# A nanobody against 3-aminobutyryl-CoA ammonia lyase

The target, 3-aminobutyryl-CoA ammonia lyase: MSDPREGLTVTHRRYVPYAHAHYAGNLVDGAYTLGLFGDVATEVCIRTDGDEGLFAGYSEVLFHAPVRAGDVLEVTATVARVGRRSRTLDLRAQVVCRGRPDKGASAAEVLAEPVTVVTATGTVVVPGPAA

The starting nanobody: EVQLVESGGGLVQPGGSLRLSCAASGFTFSKYFMAWYRQAPGKGRELVAGIFLDGSAIYADSVKGRFTISRDNAKNTLYLQMNSLRPEDTAVYYCAAGSSIGDLSSGRADYWGQGTLVTVSS

Here is the predicted structure of the unmutated complex.
């Protein structure tokens, strides 16, 4: 039967700094969001294994919509599978607040519906059981 | 085999319009961020427009309001409608596909087309 750690969920919230605006429309490079996935995965590994773990790779990364500076992101990792030394994670980033420059330079809103911007499936590795 | 085949380039006078197409095959088109890049003589390749999986678009400042990127996932085709063309738009235009984040300023992508030449001159 499945490991009881399957389904464990960790969520981080981040305001996307304007220092990361990289292109037209305050677009933020996808590497920024992948860094946030690394952060949330580290906390998952701490909770599942008492170890920060190492991010081994992605089997899928999908860029559904743009991330912009000034966004507030919810970044969620869910443990999908527990192997001997591996943890497979379902990763999701959603925008929950976004700027409204049409209403003023500092205007922003809480979105009625979160917008999914990036999803991924990743694998982290932890030390094996004591030899 | 992955293929990206651009068409629709040509010679046009300033103020004119062109529509570029990119026929894609050999991969799951709907799962890819798609983009148009261009390279003028003596310059580096630059992003012109990109379109995300949900249809959201981004544009270089130099083309915003004049160019429109779109995609038809049923036909595996990417489009660029170019209006109000200027001599500085003269370049080879490339279709690109990315399944992962590329560096937008460096023009990295998983797959590239061969390019189609757009010349804007009187």
């Amino acid at each position: 039967m499945s490991d009881p750690r399957e389904g464990l969920t960790v969520t981080h919230r981040r305001y996307v700094p304007y220092a990361h605006a990289h292109y037209a429309g305050n677009l933020v490079d996808g590497a920024y969001t992948l860094g946030l996935f690394g952060d949330v995965a580290t906390e998952v590994c701490i909770r599942t294994d008492g170890d920060e773990g190492l991010f081994a790779g992605y089997s899928e990364v999908l860029f559904h919509a743009p991330v912009r500076a000034g966004d507030v992101l919810e970044v969620t990792a869910t443990v999908a599978r527990v192997g001997r030394r591996s943890r497979t994670l379902d990763l999701r980033a959603q925008v929950v607040c976004r700027g409204r420059p049409d209403k003023g330079a500092s205007a922003a809103e809480v979105l009625a519906e979160p917008v999914t911007v990036v999803t991924a499936t990743g694998t982290v590795v932890v030390p094996g059981p004591a030899a | 085999e992955v293929q990206l085949v651009e068409s629709g380039g040509g010679l046009v006078q300033p103020g004119g319009s062109l529509r570029l197409s990119c026929a894609a095959s050999g991969f799951t088109f709907s799962k890819y961020f798609m983009a148009w890049y261009r390279q003028a003589p003596g310059k580096g390749r630059e992003l012109v427009a990109g379109i995300f999986l949900d249809g959201s678009a981004i544009y270089a400042d130099s083309v915003k309001g004049r160019f429109t990127i779109s995609r038809d996932n049923a036909k595996n085709t990417l489009y660029l409608q170019m209006n109000s063309l200027r001599p500085e738009d003269t370049a080879v235009y490339y279709c690109a596909a990315g399944s992962s984040i590329g560096d937008l300023s460096s023009g990295r992508a998983d797959y590239w087309g061969q390019g189609t030449l757009v010349t804007v001159s009187s």

The site spans two stretches of the target. In one, a loop bearing Tyr23, Leu27 and Asp29 leads into a helix at Gly30 and Ala31. In the other, a strand bearing Glu60, Leu62 and Phe63 continues into a loop at His64, Ala65 and Pro66.

The starting nanobody relies mostly on CDR2, the second of its three binding loops. Its Phe52, Leu53, Asp54 and Ser56 cover target residues 62 to 66, and its Ile58 rests on target Leu27. Lys31 in CDR1 pairs with target Glu60, framework Leu47 meets target Tyr23, and Asp103 in CDR3 lies near the like charge of target Asp29.

All structures and effects on binding here are computed, so they are plausible estimates and not measurements. Each mutant is built on and compared with the reference, the best design so far, which at first is the starting nanobody.

## The binding loops across the site

What does Gly102→Glu do in the binder's CDR3?

Result: It is predicted to impair binding. Gly102 only grazes target Asp29, and the mutant cannot be placed reliably on the target. Repulsion between the two acids is conceivable, but there are no dependable contacts to confirm it.

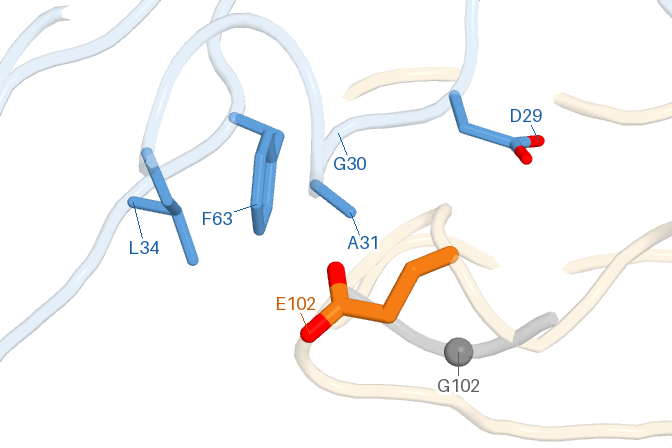
Gly102→Glu near target Asp29, Gly30 and Ala31, with the old side chain gray, the new one orange and target residues blue. Each close-up shows one of several predicted models, with close polar atoms joined by dashes; the text follows the consensus of the predictions, so the two can differ.

How does Ile58→Met fare in the binder's CDR2?

Result: This replacement is predicted to impair binding. Ile58 sits against target Leu27, whereas the mutant's position is uncertain. Both side chains are hydrophobic, but flexible methionine may make a less firm partner for the leucine.

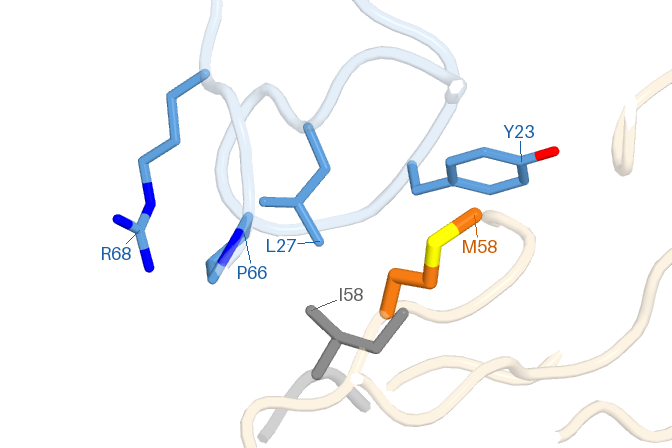
Ile58→Met beside target Tyr23, Leu27, Pro66 and Arg68.

What happens when the binder takes Lys31→Ser and Ile58→Asn together?

Result: The pair is predicted to impair binding severely, and no reliable arrangement emerges. Serine cannot reproduce the salt bridge from Lys31 to target Glu60 and offers less surface to Leu62, while polar asparagine is a poor match for target Leu27. Either replacement, or both, could be responsible.

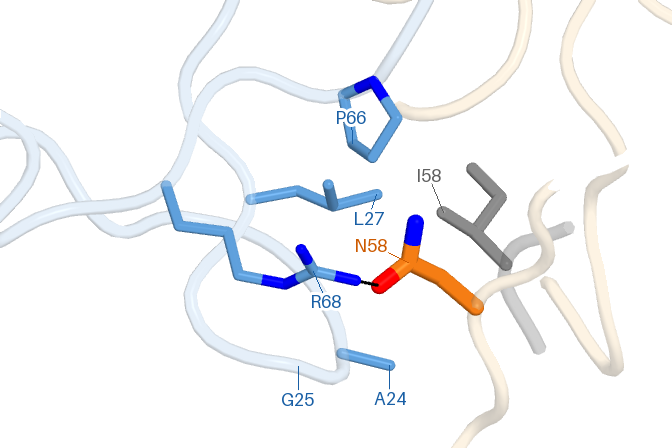
Ile58→Asn with target Ala24, Gly25, Leu27, Pro66 and Arg68.

What follows from Ser99→Arg in the binder's CDR3?

Result: Predicted binding is about the same, and the reference stays. Serine brushes target Val61 and Phe63, and arginine extends this faint contact to Glu60 without forming a salt bridge. Elsewhere, binder Leu53 gains a backbone hydrogen bond to target His64, and binder Phe52 loses contact with target Phe63.

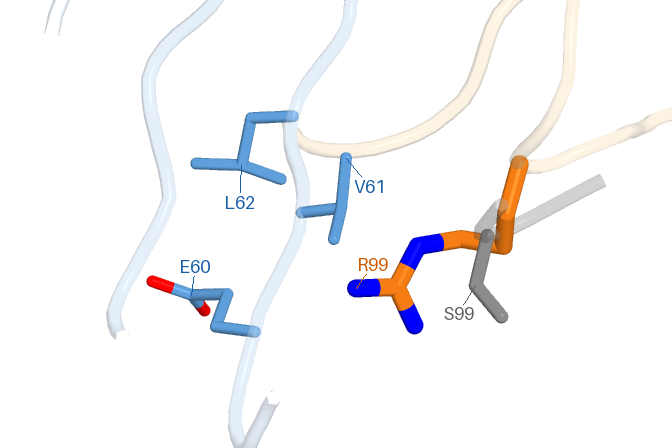
Ser99→Arg alongside target Glu60, Val61 and Leu62.

And Ser105→Met, further along the same loop?

Result: It is predicted to impair binding greatly. Ser105 has no lasting contact with the target in this reference, and the mutant has no trustworthy placement, so the contacts leave the loss unexplained.

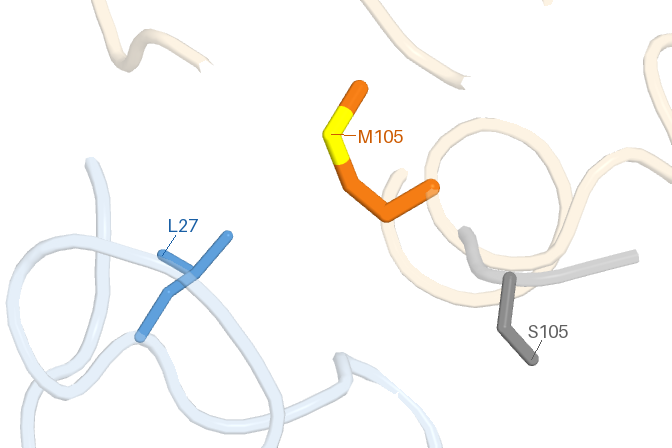
Ser105→Met near target Leu27, with the mutant laid onto the earlier design's pose.

## Around target Phe63, Leu27 and the helix

What comes of combining Phe33→Leu in CDR1 with Gly102→Glu in CDR3?

Result: The combination is predicted to improve binding and becomes the reference. Binder Phe33 has no consistent target contact, while Leu33 lightly touches target Phe63. Binder Glu102 now lies against target Asp29 and hydrogen bonds to the backbone of Gly30 and Ala31.

Exposed backbone NH groups at the start of a helix suit a carboxylate, which may outweigh the nearby like charge. Since Gly102→Glu alone is unfavorable, the smaller residue at 33 seems to let the glutamate settle there.

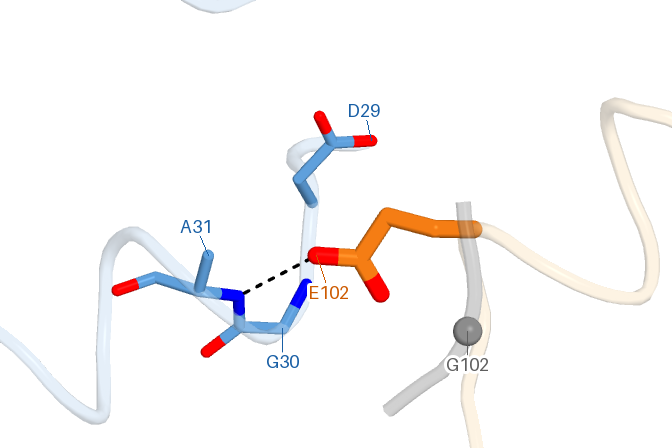
Gly102→Glu with target Asp29, Gly30 and Ala31.

How does the binder respond to Ile58→Phe?

Result: The replacement is predicted to improve binding, and Phe58 joins the reference. Both residues contact target Leu27, but the broad ring may cover it better. Binder Ile101 also gains contact with target Asp29, while binder Leu53 loses its backbone hydrogen bond to target Phe63, so the cause may not be purely local.

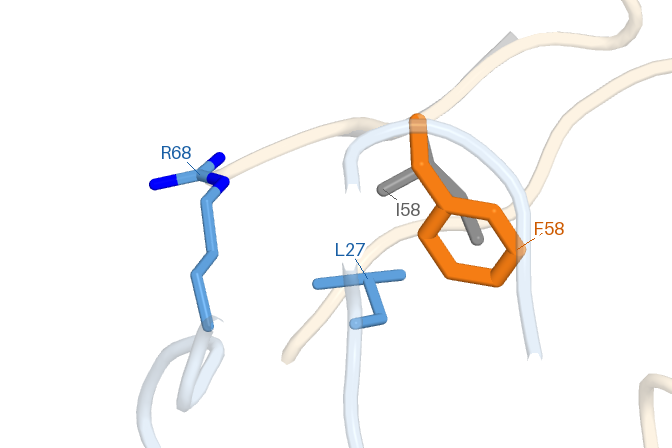
Ile58→Phe beside target Leu27 and Arg68.

What if the binder carries both Leu33→Ile and Glu102→Gly?

Result: Together they are predicted to impair binding sharply. Leu33, by now seated against target Phe63, gives way to an isoleucine that hardly reaches it, and binder Phe52 also loses that ring. Gly102 makes a backbone hydrogen bond to target Asp29, but the bonds to Gly30 and Ala31 disappear. The two effects cannot be separated here.

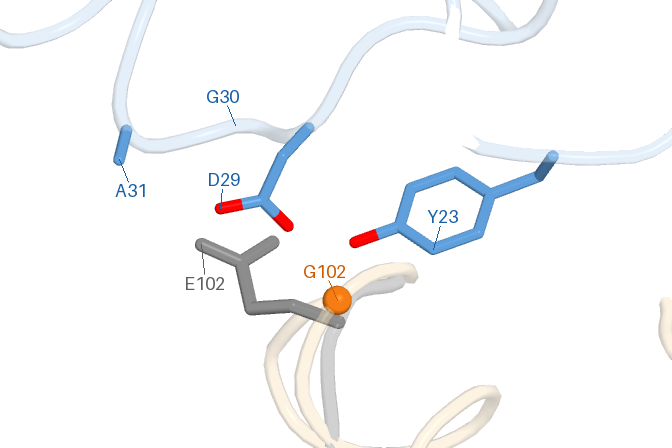
Glu102→Gly with target Tyr23, Asp29, Gly30 and Ala31.

What does reversing a binder charge with Glu102→Lys do?

Result: It is predicted to impair binding heavily. Lysine still touches target Asp29, but forms no salt bridge and loses the hydrogen bonds to Gly30 and Ala31. Matching the helix backbone apparently matters more here than complementing the neighboring acid.

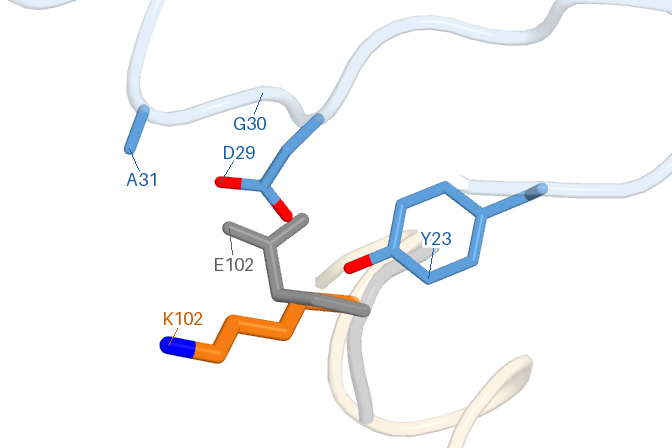
Glu102→Lys near target Tyr23, Asp29, Gly30 and Ala31.

How does Leu33→Tyr fare in the binder's CDR1?

Result: Tyrosine is predicted to impair binding greatly. Leucine fits against target Phe63, whereas the mutant finds no dependable position. A large aromatic side chain may crowd this spot, consistent with the earlier comparison of phenylalanine and leucine.

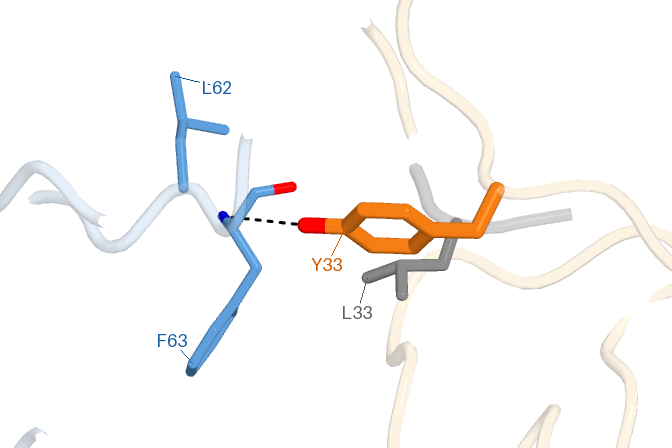
Leu33→Tyr beside target Leu62 and Phe63.

## Around target His64 and Tyr23

What is the effect of Asp54→Tyr in CDR2 together with Ser105→Phe in CDR3?

Result: The pair is predicted to impair binding. Tyr54 keeps the backbone hydrogen bond and packing with target His64 but loses Ala65. Ser105 touches target Tyr23 in this reference, and Phe105 reaches both Tyr23 and Leu27. Binder Ile101 trades target Tyr23 and Asp29 for Phe63, to which binder Leu53 regains its backbone bond. These mixed changes reveal no clear cause.

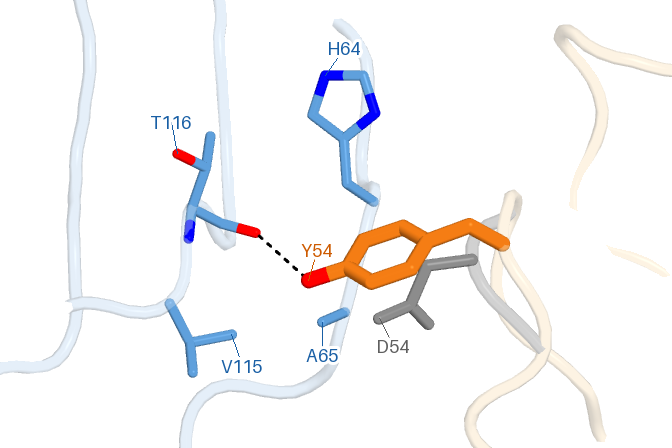
Asp54→Tyr with target His64, Ala65, Val115 and Thr116.

What about Leu53→Thr in the binder's CDR2?

Result: This is predicted to impair binding severely. Leucine lies across target Leu62, Phe63 and His64. Threonine keeps the backbone hydrogen bond to His64 and adds another bond to that backbone, but gives up the packing. Target Phe63 also loses binder Phe52 and gains binder Ser100. The extra hydrogen bond seems a poor exchange for the hydrophobic cover.

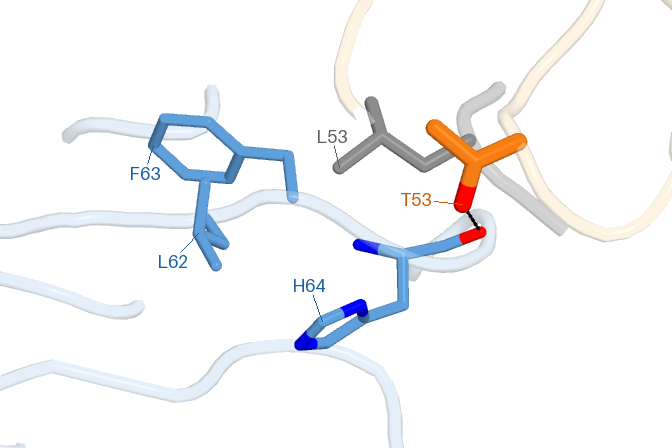
Leu53→Thr against target Leu62, Phe63 and His64.

What happens when the neighboring side chain is shortened by Asp54→Ala?

Result: Predicted binding hardly changes, and the reference keeps Asp54. Alanine retains the backbone hydrogen bond and packing with target His64, though not the contact with Ala65. Binder Leu53 regains its bond to target Phe63, and binder Ile101 leaves target Asp29. Position 54 appears to work mainly through its backbone.

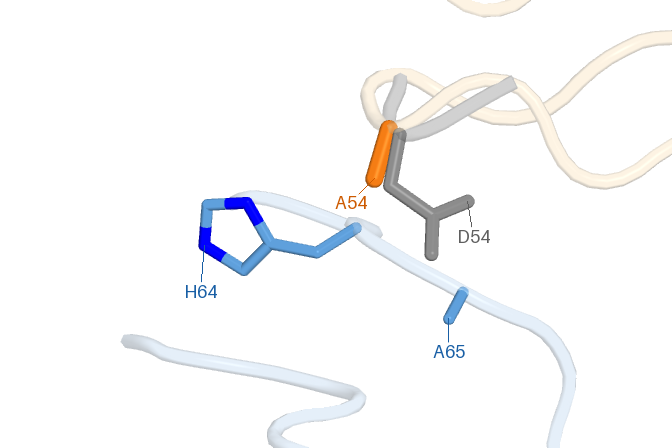
Asp54→Ala beside target His64 and Ala65.

How does Ser105→Met behave in the present reference?

Result: Here it is predicted to improve binding, and Met105 is carried forward. Like serine, it contacts target Tyr23, but its long, sulfur-containing side chain probably suits the ring better. Binder Ile101 shifts from target Tyr23 and Asp29 to Phe63, and binder Leu53 recovers its backbone bond to that residue.

The same replacement is strongly unfavorable in the starting nanobody, where position 105 has no stable partner. The intervening replacements may have brought it within useful reach of the tyrosine.

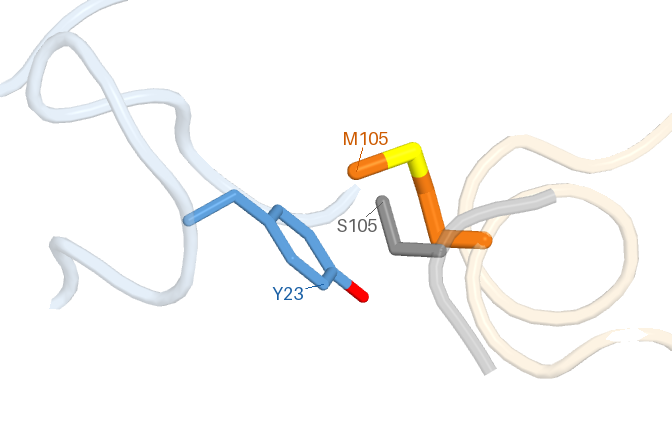
Ser105→Met next to target Tyr23.

## CDR1, CDR3 and the edge of CDR2

What do Leu33→Phe and Glu102→Gly, both starting residues, do to this binder?

Result: They are predicted to impair binding greatly. The mutant cannot be positioned with confidence, and it lacks both the leucine that meets target Phe63 and the carboxylate that bonds to Gly30 and Ala31. Binder Phe58 and Met105 evidently do not compensate.

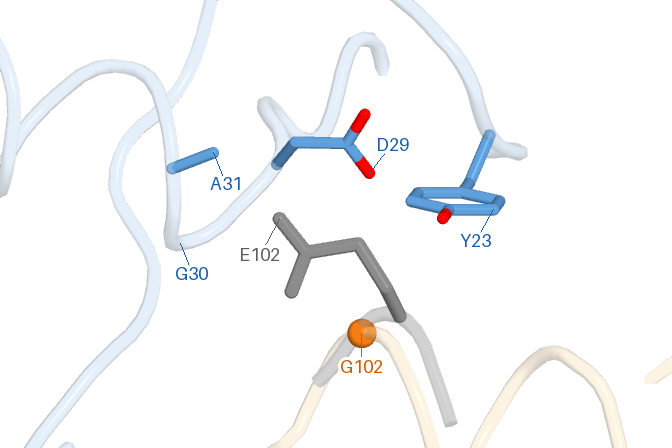
Glu102→Gly near target Tyr23, Asp29, Gly30 and Ala31, with the mutant laid onto the earlier design's pose.

What does the binder replacement Leu33→Val do on its own?

Result: Valine is predicted to impair binding by a wide margin. It only skims target Phe63, where leucine makes full contact. Being shorter and branched nearer the backbone, it probably lacks the necessary reach and shape.

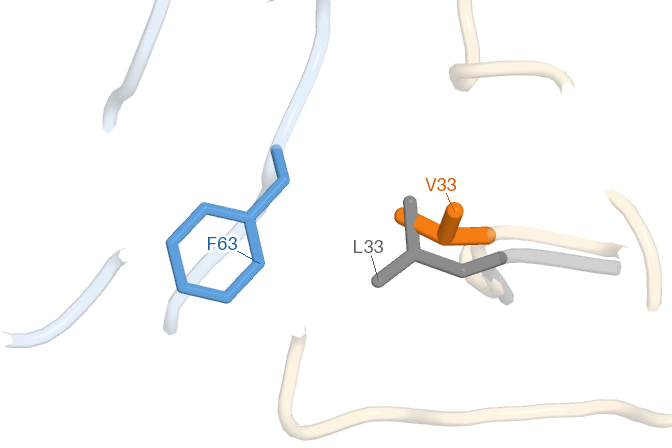
Leu33→Val beside target Phe63.

How do Tyr59→Ile in CDR2 and Met105→Leu in CDR3 fare together?

Result: They are predicted to leave binding essentially unchanged, and neither is kept. Position 59 loses a faint contact with target Ala24, which binder Phe58 now touches. Leu105 rests on target Tyr23 as methionine does, suggesting that a similar hydrophobic side chain can serve.

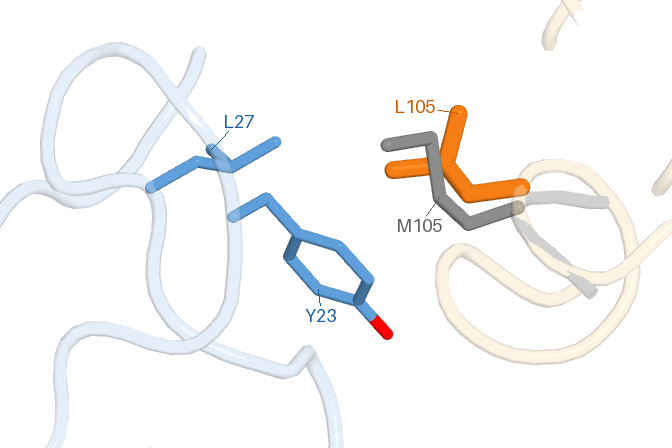
Met105→Leu with target Tyr23 and Leu27.

## The whole interface

The best design overall: EVQLVESGGGLVQPGGSLRLSCAASGFTFSKYLMAWYRQAPGKGRELVAGIFLDGSAFYADSVKGRFTISRDNAKNTLYLQMNSLRPEDTAVYYCAAGSSIEDLMSGRADYWGQGTLVTVSS

It carries Phe33→Leu, Ile58→Phe, Gly102→Glu and Ser105→Met. Together these are predicted to improve binding greatly over the start, and the interface is modelled with confidence.

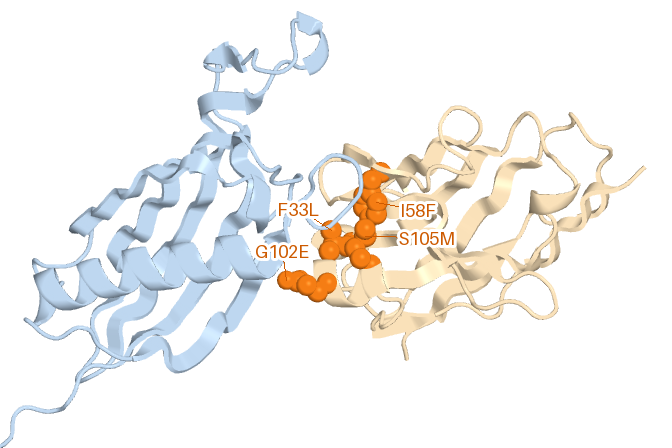
The whole final complex, with the target pale blue, the binder pale orange and side chains that differ from the start as orange spheres.

## What this target wants from a binder

The predictions favor hydrophobic cover around target Phe63, supplied by binder Leu33, Phe52, Leu53 and Ile101. Backbone hydrogen bonds from binder positions 53 and 54 hold target Phe63 and His64, with either aspartate or alanine serving at 54. Binder Lys31 flanks this patch with a salt bridge to target Glu60, though its contribution is not tested alone.

On the other stretch, they favor glutamate at binder position 102, bonding to the backbone of target Gly30 and Ala31 despite the nearby Asp29. With Leu33 and Glu102 in place, phenylalanine is preferred to isoleucine at 58, near target Leu27, although it is not among the final model's main contacts. With all three present, binder position 105 favors methionine, or probably leucine, against target Tyr23.

The predictions argue against aromatic residues or valine at binder position 33, threonine at 53 and lysine at 102, as well as methionine at 58 in the starting nanobody. They also caution against judging a replacement apart from its setting, since Glu102 and Met105 are each unfavorable when added alone to the start, yet both belong to the best design.